Side-chain substitutions in a minibinder against a DUF7768 domain

A protein surface that mixes charged and nonpolar side chains poses an awkward chemical problem. A binder must cover the nonpolar groups while leaving each nearby charge either a partner or access to water. The site considered here, on a DUF7768 domain-containing protein from Bacteroidota, was a largely helical surface of this kind, and the binder was a 73-residue helical miniprotein. Every structure and outcome described here was computed, so all statements about binding are predictions and none is a measurement.

Target sequence: MKIVYIAHPISGDIAGNLEKIRQIVRKINLECADIVPFAPYWVDCHALDDTIPSERERGIKNDTEFFKRGVIDEVWLFGDRISFGMQCEIEMAVSLGISVVNHQNNEDKAS

Starting binder sequence: MNPYERELAYLGRELFEAYRELREAQAAGQSRKMVKFLRVVLRAILQIYEEHAAEHGLPIHPGVPAVRAEAAQ

Structure prediction before any mutation:
Amino acid sequence: MKIVYIAHPISGDIAGNLEKIRQIVRKINLECADIVPFAPYWVDCHALDDTIPSERERGIKNDTEFFKRGVIDEVWLFGDRISFGMQCEIEMAVSLGISVVNHQNNEDKAS
Amino acid sequence: MNPYERELAYLGRELFEAYRELREAQAAGQSRKMVKFLRVVLRAILQIYEEHAAEHGLPIHPGVPAVRAEAAQ
């Protein structure tokens, strides 16, 4: 099975974004037999306040450790934008040779 | 020290620890992939530090220009 890191915007509407991530993780679990959806920050966002810079930084450090240990096989992009956190996750993946797959649709942009 | 200054001091300690980790990896001859990865991490932490300082009009630590130069490579 592949471990797939789910990248999605959090900032702005934190509760709404966490619900969208929950639905994405649910759908992958129910529909994709060989994919382990991995969103470790989902737990941290319920336990930490992402609007406090030191707590946001700690969340980034926690997620960085998973990339550093090489447990993430792919990064999949969701949501309607590329946030700062997602830019960091894309750059971390690219630096380590981890494939990035864009699941953001083209509703806002021409193909 | 007010809460915003205390927060910046905490972020600064984390920033210089990330900078040191990158420099130690370079000195130890760690892989190009690991060095690039650590530099990405440094850039993320630097942005959080600088955003907080700018938002509250706080002076940045005099060592930050060297960190910024390394993060830009």

In the starting model, the binder's first helix supplied mostly polar contacts: E7 hydrogen-bonded to the target's S54, and E14 and E21 formed salt bridges with the target's K61 and K68. The second helix laid F37, V40, V41, I45 and I48 against the target, while its R43 and E51 paired with the target's E91 and R56. Each mutant was made from, and compared with, the best design up to that point, called the parent sequence.

Mutant 1. K33T, in the binder's second helix, was predicted to be damaging. The lysine had only grazed the target's S95 and L96, whereas the threonine rested against L96. That closer contact brought no net benefit, and the contacts did not explain the setback. Threonine branches at its beta carbon and suits a helix less well than lysine, which may have contributed. The starting design remained the parent sequence.

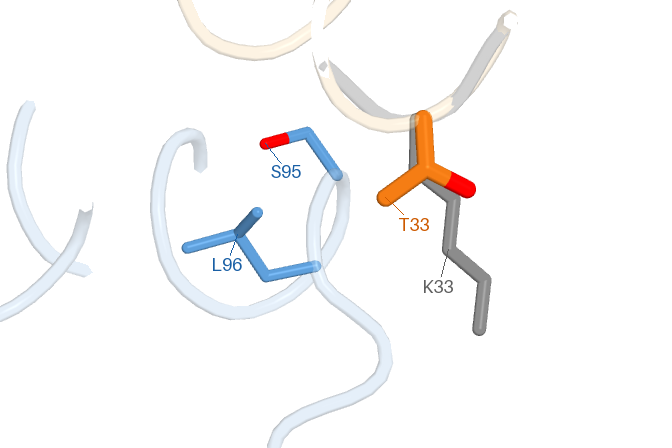
K33T beside the target's S95 and L96, with the old side chain in gray, the new one in orange and the target's residues in blue. Only one of the repeated predictions is pictured each time, with dashes for its possible hydrogen bonds; the text goes by what most predictions agree on, which may be fewer bonds.

Mutant 2. F37D, one turn further along the same helix, was predicted to be severely damaging and was discarded. The phenylalanine had nestled among the target's T64, F67, K68, M92 and L96, but with aspartate the binder could no longer be placed reliably on the target. Those residues offered a mostly nonpolar surface, counting the hydrocarbon stem of K68. A short, charged side chain would probably leave it uncovered and be costly to strip of water.

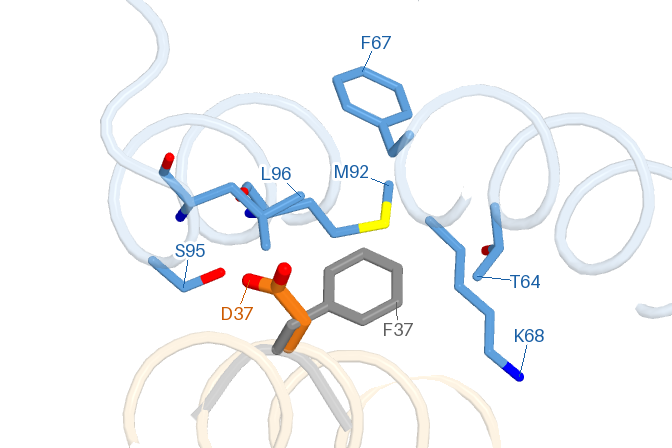
F37D, with the mutant overlaid on the earlier design's pose, among the target's T64, F67, K68, M92, S95 and L96.

Mutant 3. The first-helix substitution A18D was predicted to be advantageous. Alanine had made no lasting contact with the target, while aspartate formed a salt bridge with the target's K61. The binder's I45 also came to lie against that lysine. The likely source of the gain was a negative charge placed within reach of a positive one, at a position that had been idle. A18D was carried forward in the new parent sequence.

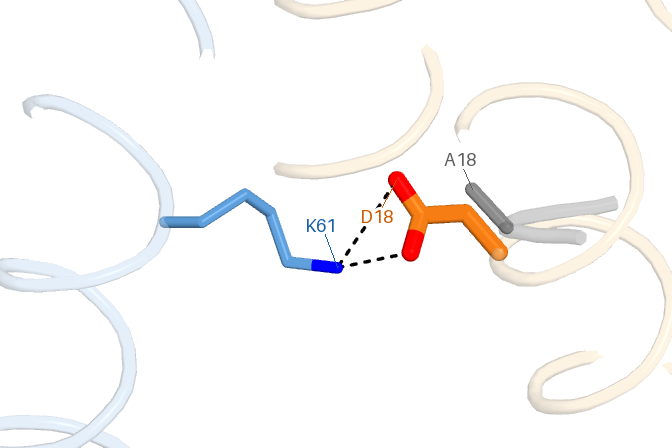
A18D and the target's K61.

Mutant 4. E14K and D18A in the first helix, combined with A66E in the third, were predicted to be damaging. The binder's E14 had sat close to the like-charged E57 of the target, and lysine kept that contact without forming a salt bridge. Returning position 18 to alanine removed its bridge to K61, and the binder's I45 lost touch with K61 too. Position 66 stayed clear of the target with either residue. Loss of the aspartate was a plausible cause, given mutant 3, but the three substitutions were not separated here. None was kept.

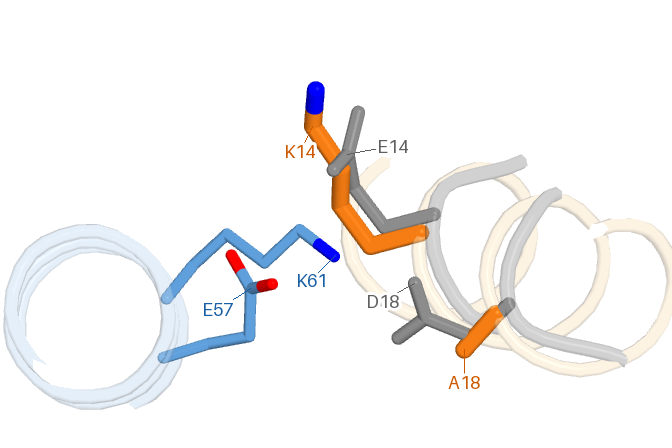
E14K and D18A near the target's E57 and K61.

Mutant 5. A44W, in the second helix, was predicted to be advantageous. Where alanine had just brushed the target's C88, tryptophan spread across I60, F84, G85, C88, E89 and M92. The binder's V40 also reached C88, although its I48 lost contact with the target's E57. The broad indole ring presumably helped by covering a largely nonpolar patch that a methyl group had left open. The parent sequence now carried both A18D and A44W.

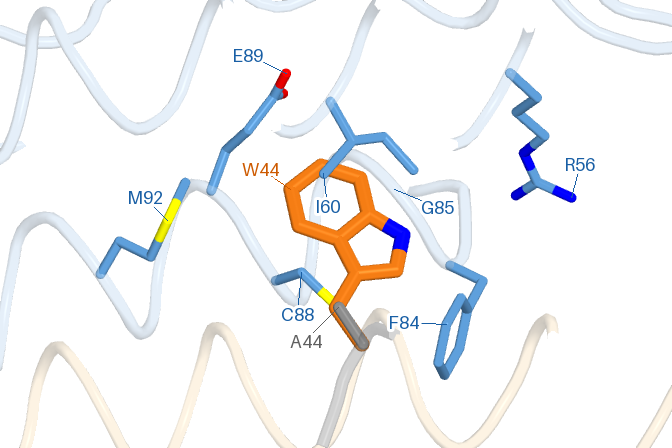
A44W with the target's R56, I60, F84, G85, C88, E89 and M92.

Mutant 6. The combination of E17A in the first helix with V40I and H52Y in the second was predicted to be damaging. Position 17 had no persistent target contact before or after. Isoleucine at 40 met the same target residues as valine (C88, E91 and M92), and tyrosine at 52 lay against the target's P53 as histidine had. Elsewhere, the binder's L11, K36 and W44 gained contacts with the target's S54, S95 and T64, respectively, while its I48 lost R56. These shifts did not explain the result or single out a substitution, and the parent sequence was retained.

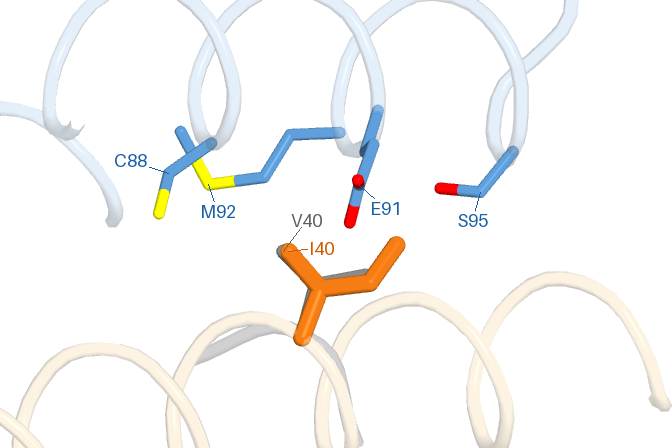
V40I beside the target's C88, E91, M92 and S95.

Mutant 7. V41Q, in the second helix, was predicted to be damaging and was not adopted. Valine had leaned against the target's T64, and glutamine gave up that contact for a hydrogen bond to K68. The binder's W44 now touched T64, and its I48 regained E57. In this setting, the new hydrogen bond may have been too little to pay for the lost nonpolar contact, since an exposed amide can bond to water just as readily.

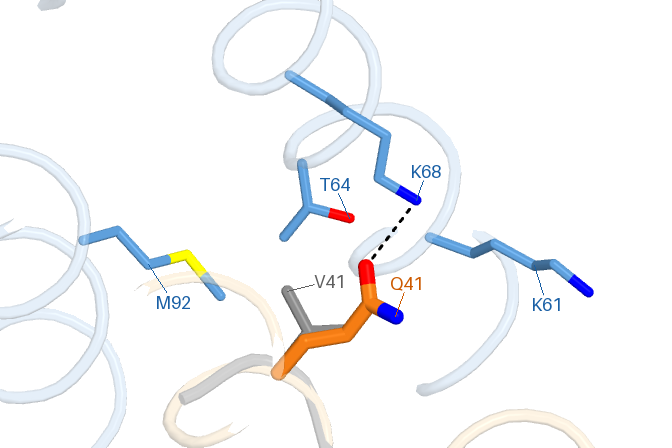
V41Q with the target's K61, T64, K68 and M92.

Mutant 8. The charge reversal E24R, in the first helix, was predicted to be tolerated, with no clear change either way. Neither glutamate nor arginine maintained contact with the target. Charge apparently mattered little this far from a partner, and the parent sequence stayed as it was.

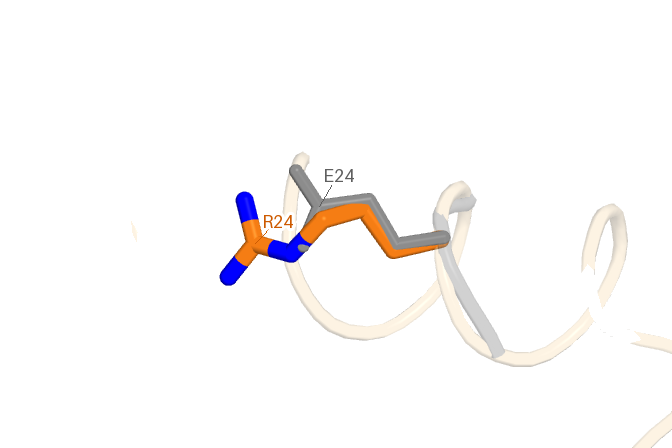
E24R, with no target residue near enough to be drawn.

Mutant 9. I48L, in the second helix, was predicted to be tolerated but offered no advantage. Isoleucine had touched the target's P53 and R56, whereas leucine touched R56 and E57. The binder's Y10 gained a hydrogen bond to E57, and its W44 reached the target's T64. The two isomers have the same size and similar hydrophobicity, so they probably covered this surface about equally well. Isoleucine was kept.

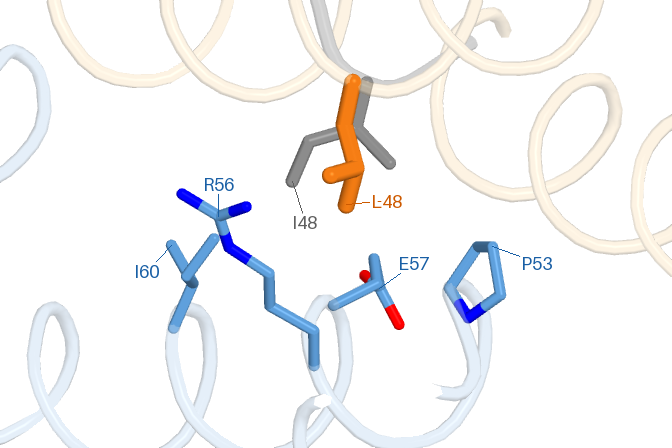
I48L among the target's P53, R56, E57 and I60.

Mutant 10. Three second-helix substitutions, V41Q, W44P and I45T, were together predicted to be advantageous. This time glutamine at 41 both kept the contact with the target's T64 and hydrogen-bonded to K68. Proline at 44 retained only I60 from the broad footprint of tryptophan. At 45, isoleucine had lain against the target's E57 and I60, while threonine stayed against E57 and added a hydrogen bond to it. The binder's K36 also gained a salt bridge with the target's E91 and a contact with S95, and its I48 returned to E57. The result was surprising, because proline usually disturbs a helix and V41Q alone had been unfavorable. Removing the bulky ring may have let the helix settle so that its polar groups found partners, but no one substitution could be credited. All three joined A18D in the new parent sequence.

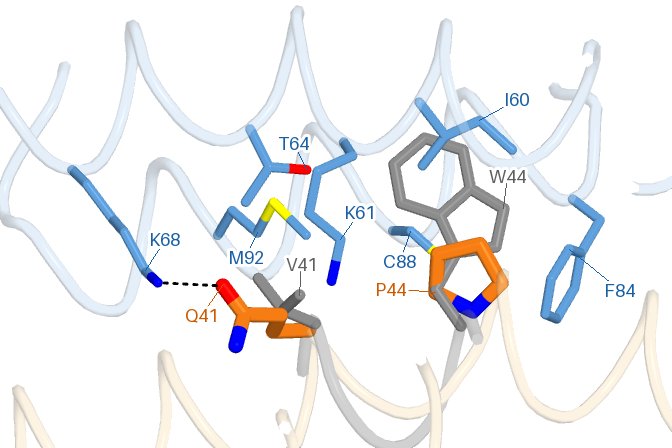
W44P and V41Q with the target's I60, K61, T64, K68, F84, C88 and M92.

Mutant 11. Made on its own, the second-helix substitution H52Y was predicted to be damaging. Both rings lay against the target's P53, but with tyrosine the binder's T45 lost its hydrogen bond to the target's E57, even as P44 gained a contact with C88. The larger ring may have nudged the helix out of its preferred position. This made H52Y a plausible contributor to the result of mutant 6, although the parent sequence had differed. Histidine was retained.

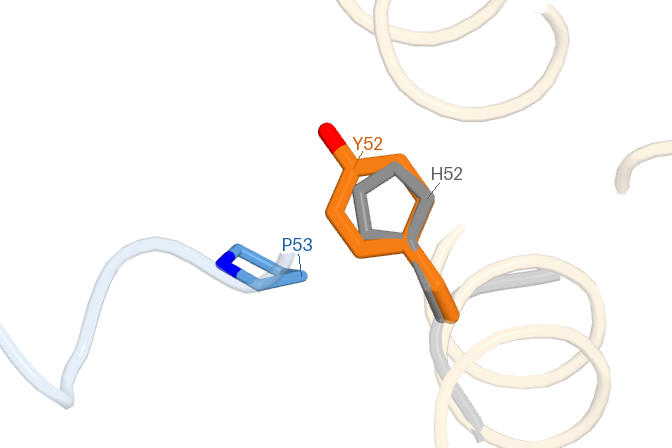
H52Y beside the target's P53.

Mutant 12. I48L, now made in the proline-containing parent sequence, was again predicted to be tolerated. Leucine kept the contacts with the target's R56 and E57 and exchanged P53 for I60, while the binder's Y10 came to rest against E57. A similar result in two backgrounds suggested that the exact branching at position 48 mattered little. With no clear gain, the substitution was left out.

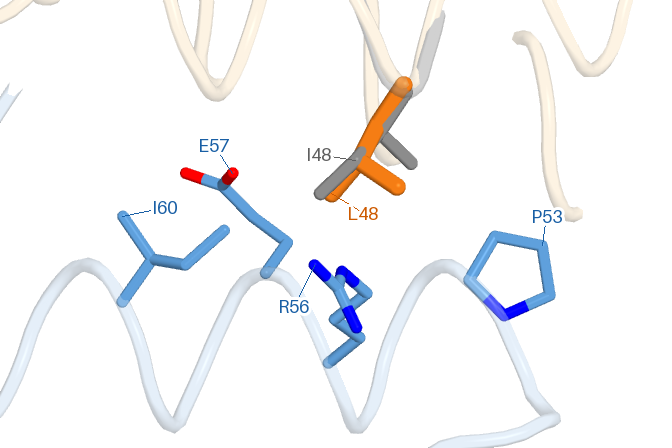
I48L with the target's P53, R56, E57 and I60.

Mutant 13. V40I alone, in the second helix, was predicted to be tolerated, leaving the design about level with the parent sequence. Isoleucine preserved valine's contacts with the target's C88, E91 and M92, although the binder's K36 lost its salt bridge to E91. There seemed to be room for one more carbon on a beta-branched side chain, but no reward for it. Valine stayed.

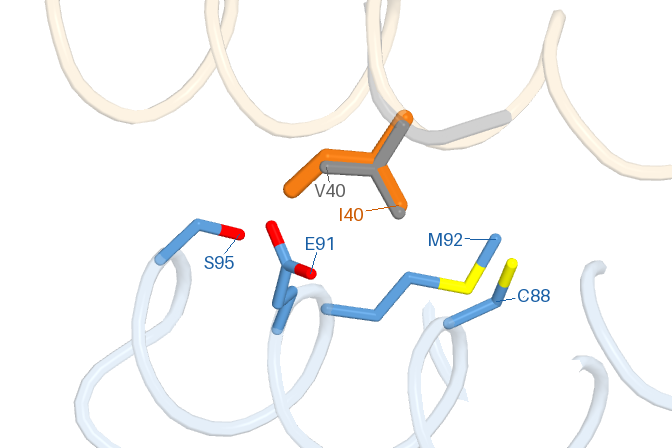
V40I against the target's C88, E91, M92 and S95.

Mutant 14. For F37S, in the second helix, the predicted effect was severely damaging. The contacts of phenylalanine with the target's T64, F67, K68, M92 and L96 gave way to a model with no dependable binding arrangement. Serine is uncharged, so the similar result with aspartate was unlikely to reflect charge alone. Both substitutions removed a large nonpolar ring that appeared to anchor the interface. The parent sequence kept F37.

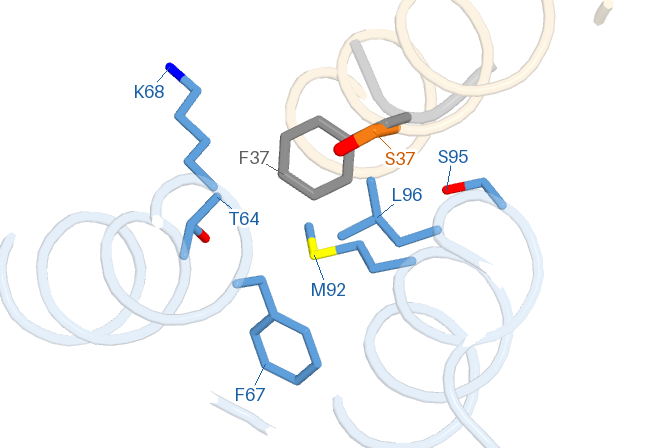
F37S, with the mutant overlaid on the earlier design's pose, among the target's T64, F67, K68, M92, S95 and L96.

Mutant 15. V40L, in the second helix, was predicted to be damaging and was set aside. Leucine still met the target's E91 and M92 but no longer reached C88, and the salt bridge from the binder's K36 to E91 disappeared. Isoleucine had lost that bridge too without a clear penalty, so the missing C88 contact was the likelier explanation. Valine and isoleucine branch next to the backbone, while leucine branches one carbon further out and may have fitted this spot less snugly.

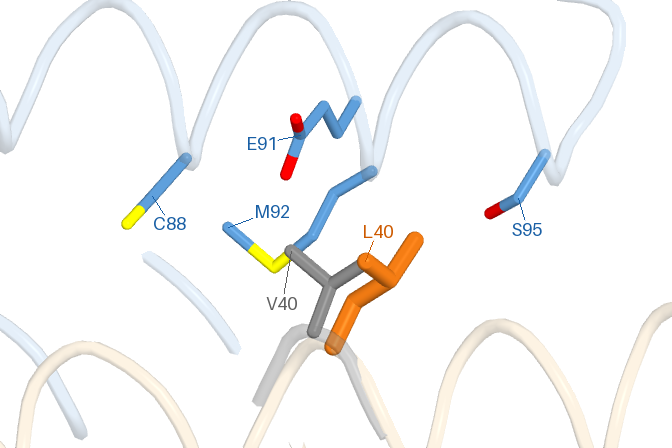
V40L near the target's C88, E91, M92 and S95.

Mutant 16. K36Q, also in the second helix, was predicted to be tolerated, neither helping nor hurting appreciably. Glutamine kept lysine's contact with the target's S95 but could not form its salt bridge with E91. As in mutant 13, the bridge seemed dispensable, perhaps because the binder's R43 offered E91 another partner. The parent sequence was unchanged.

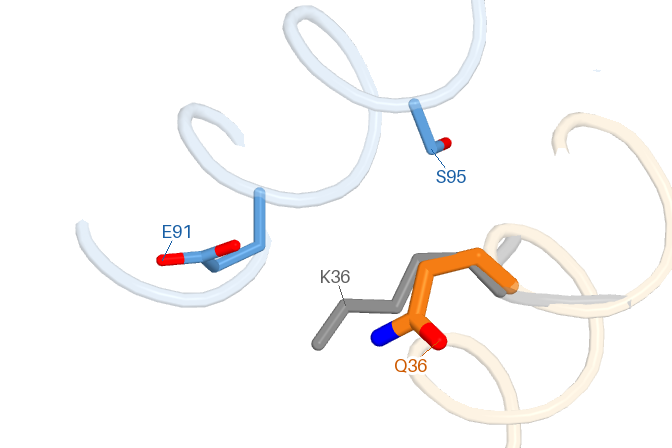
K36Q beside the target's E91 and S95.

Mutant 17. The second-helix substitution K33Y was predicted to be tolerated, with essentially no effect, and was not carried forward. Tyrosine merely skimmed the target's S95, just as lysine had. An aromatic ring apparently added little where it found so little surface to cover. The result also suggested that the penalty for threonine in mutant 1 had not come simply from losing a positive charge.

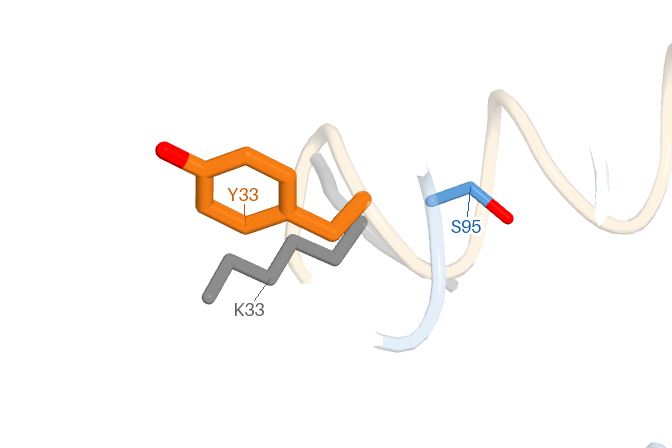
K33Y next to the target's S95.

The best design overall was mutant 10, which differed from the start by A18D, V41Q, A44P and I45T. It was predicted to be a large improvement on the starting design, and its interface was modelled with confidence.

Final binder sequence: MNPYERELAYLGRELFEDYRELREAQAAGQSRKMVKFLRVQLRPTLQIYEEHAAEHGLPIHPGVPAVRAEAAQ

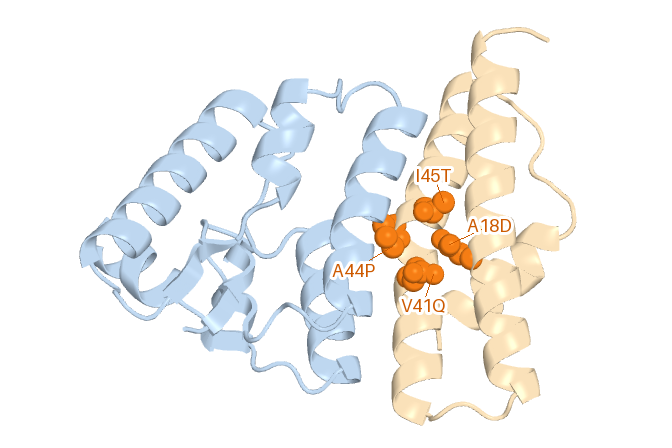
The whole final complex, with the target in pale blue, the binder in pale orange and the side chains that differ from the start as orange spheres.

For this target, the predictions favored above all a large nonpolar side chain at binder position 37, where phenylalanine covered the target's T64, F67, K68, M92 and L96. Around it, they favored a beta-branched valine or isoleucine at 40 against C88 and M92, either isoleucine or leucine at 48 near R56 and E57, and histidine over tyrosine at 52 beside P53. Position 44 had two workable solutions: tryptophan covering the patch around the target's I60, F84 and C88, or, better still, proline accompanied by glutamine at 41 and threonine at 45, which hydrogen-bonded to the target's K68 and E57.

Among the charges, the predictions favored aspartate at binder position 18, facing the target's K61. The final model also paired the binder's E14, E21, R43 and E51 with the target's K61, K68, E91 and R56, though none of these pairs was tested alone. The charges at binder positions 24 and 36 mattered little. The changes to avoid were small polar or charged residues at 37, leucine at 40, tyrosine at 52, threonine at 33, and glutamine at 41 while tryptophan occupied 44.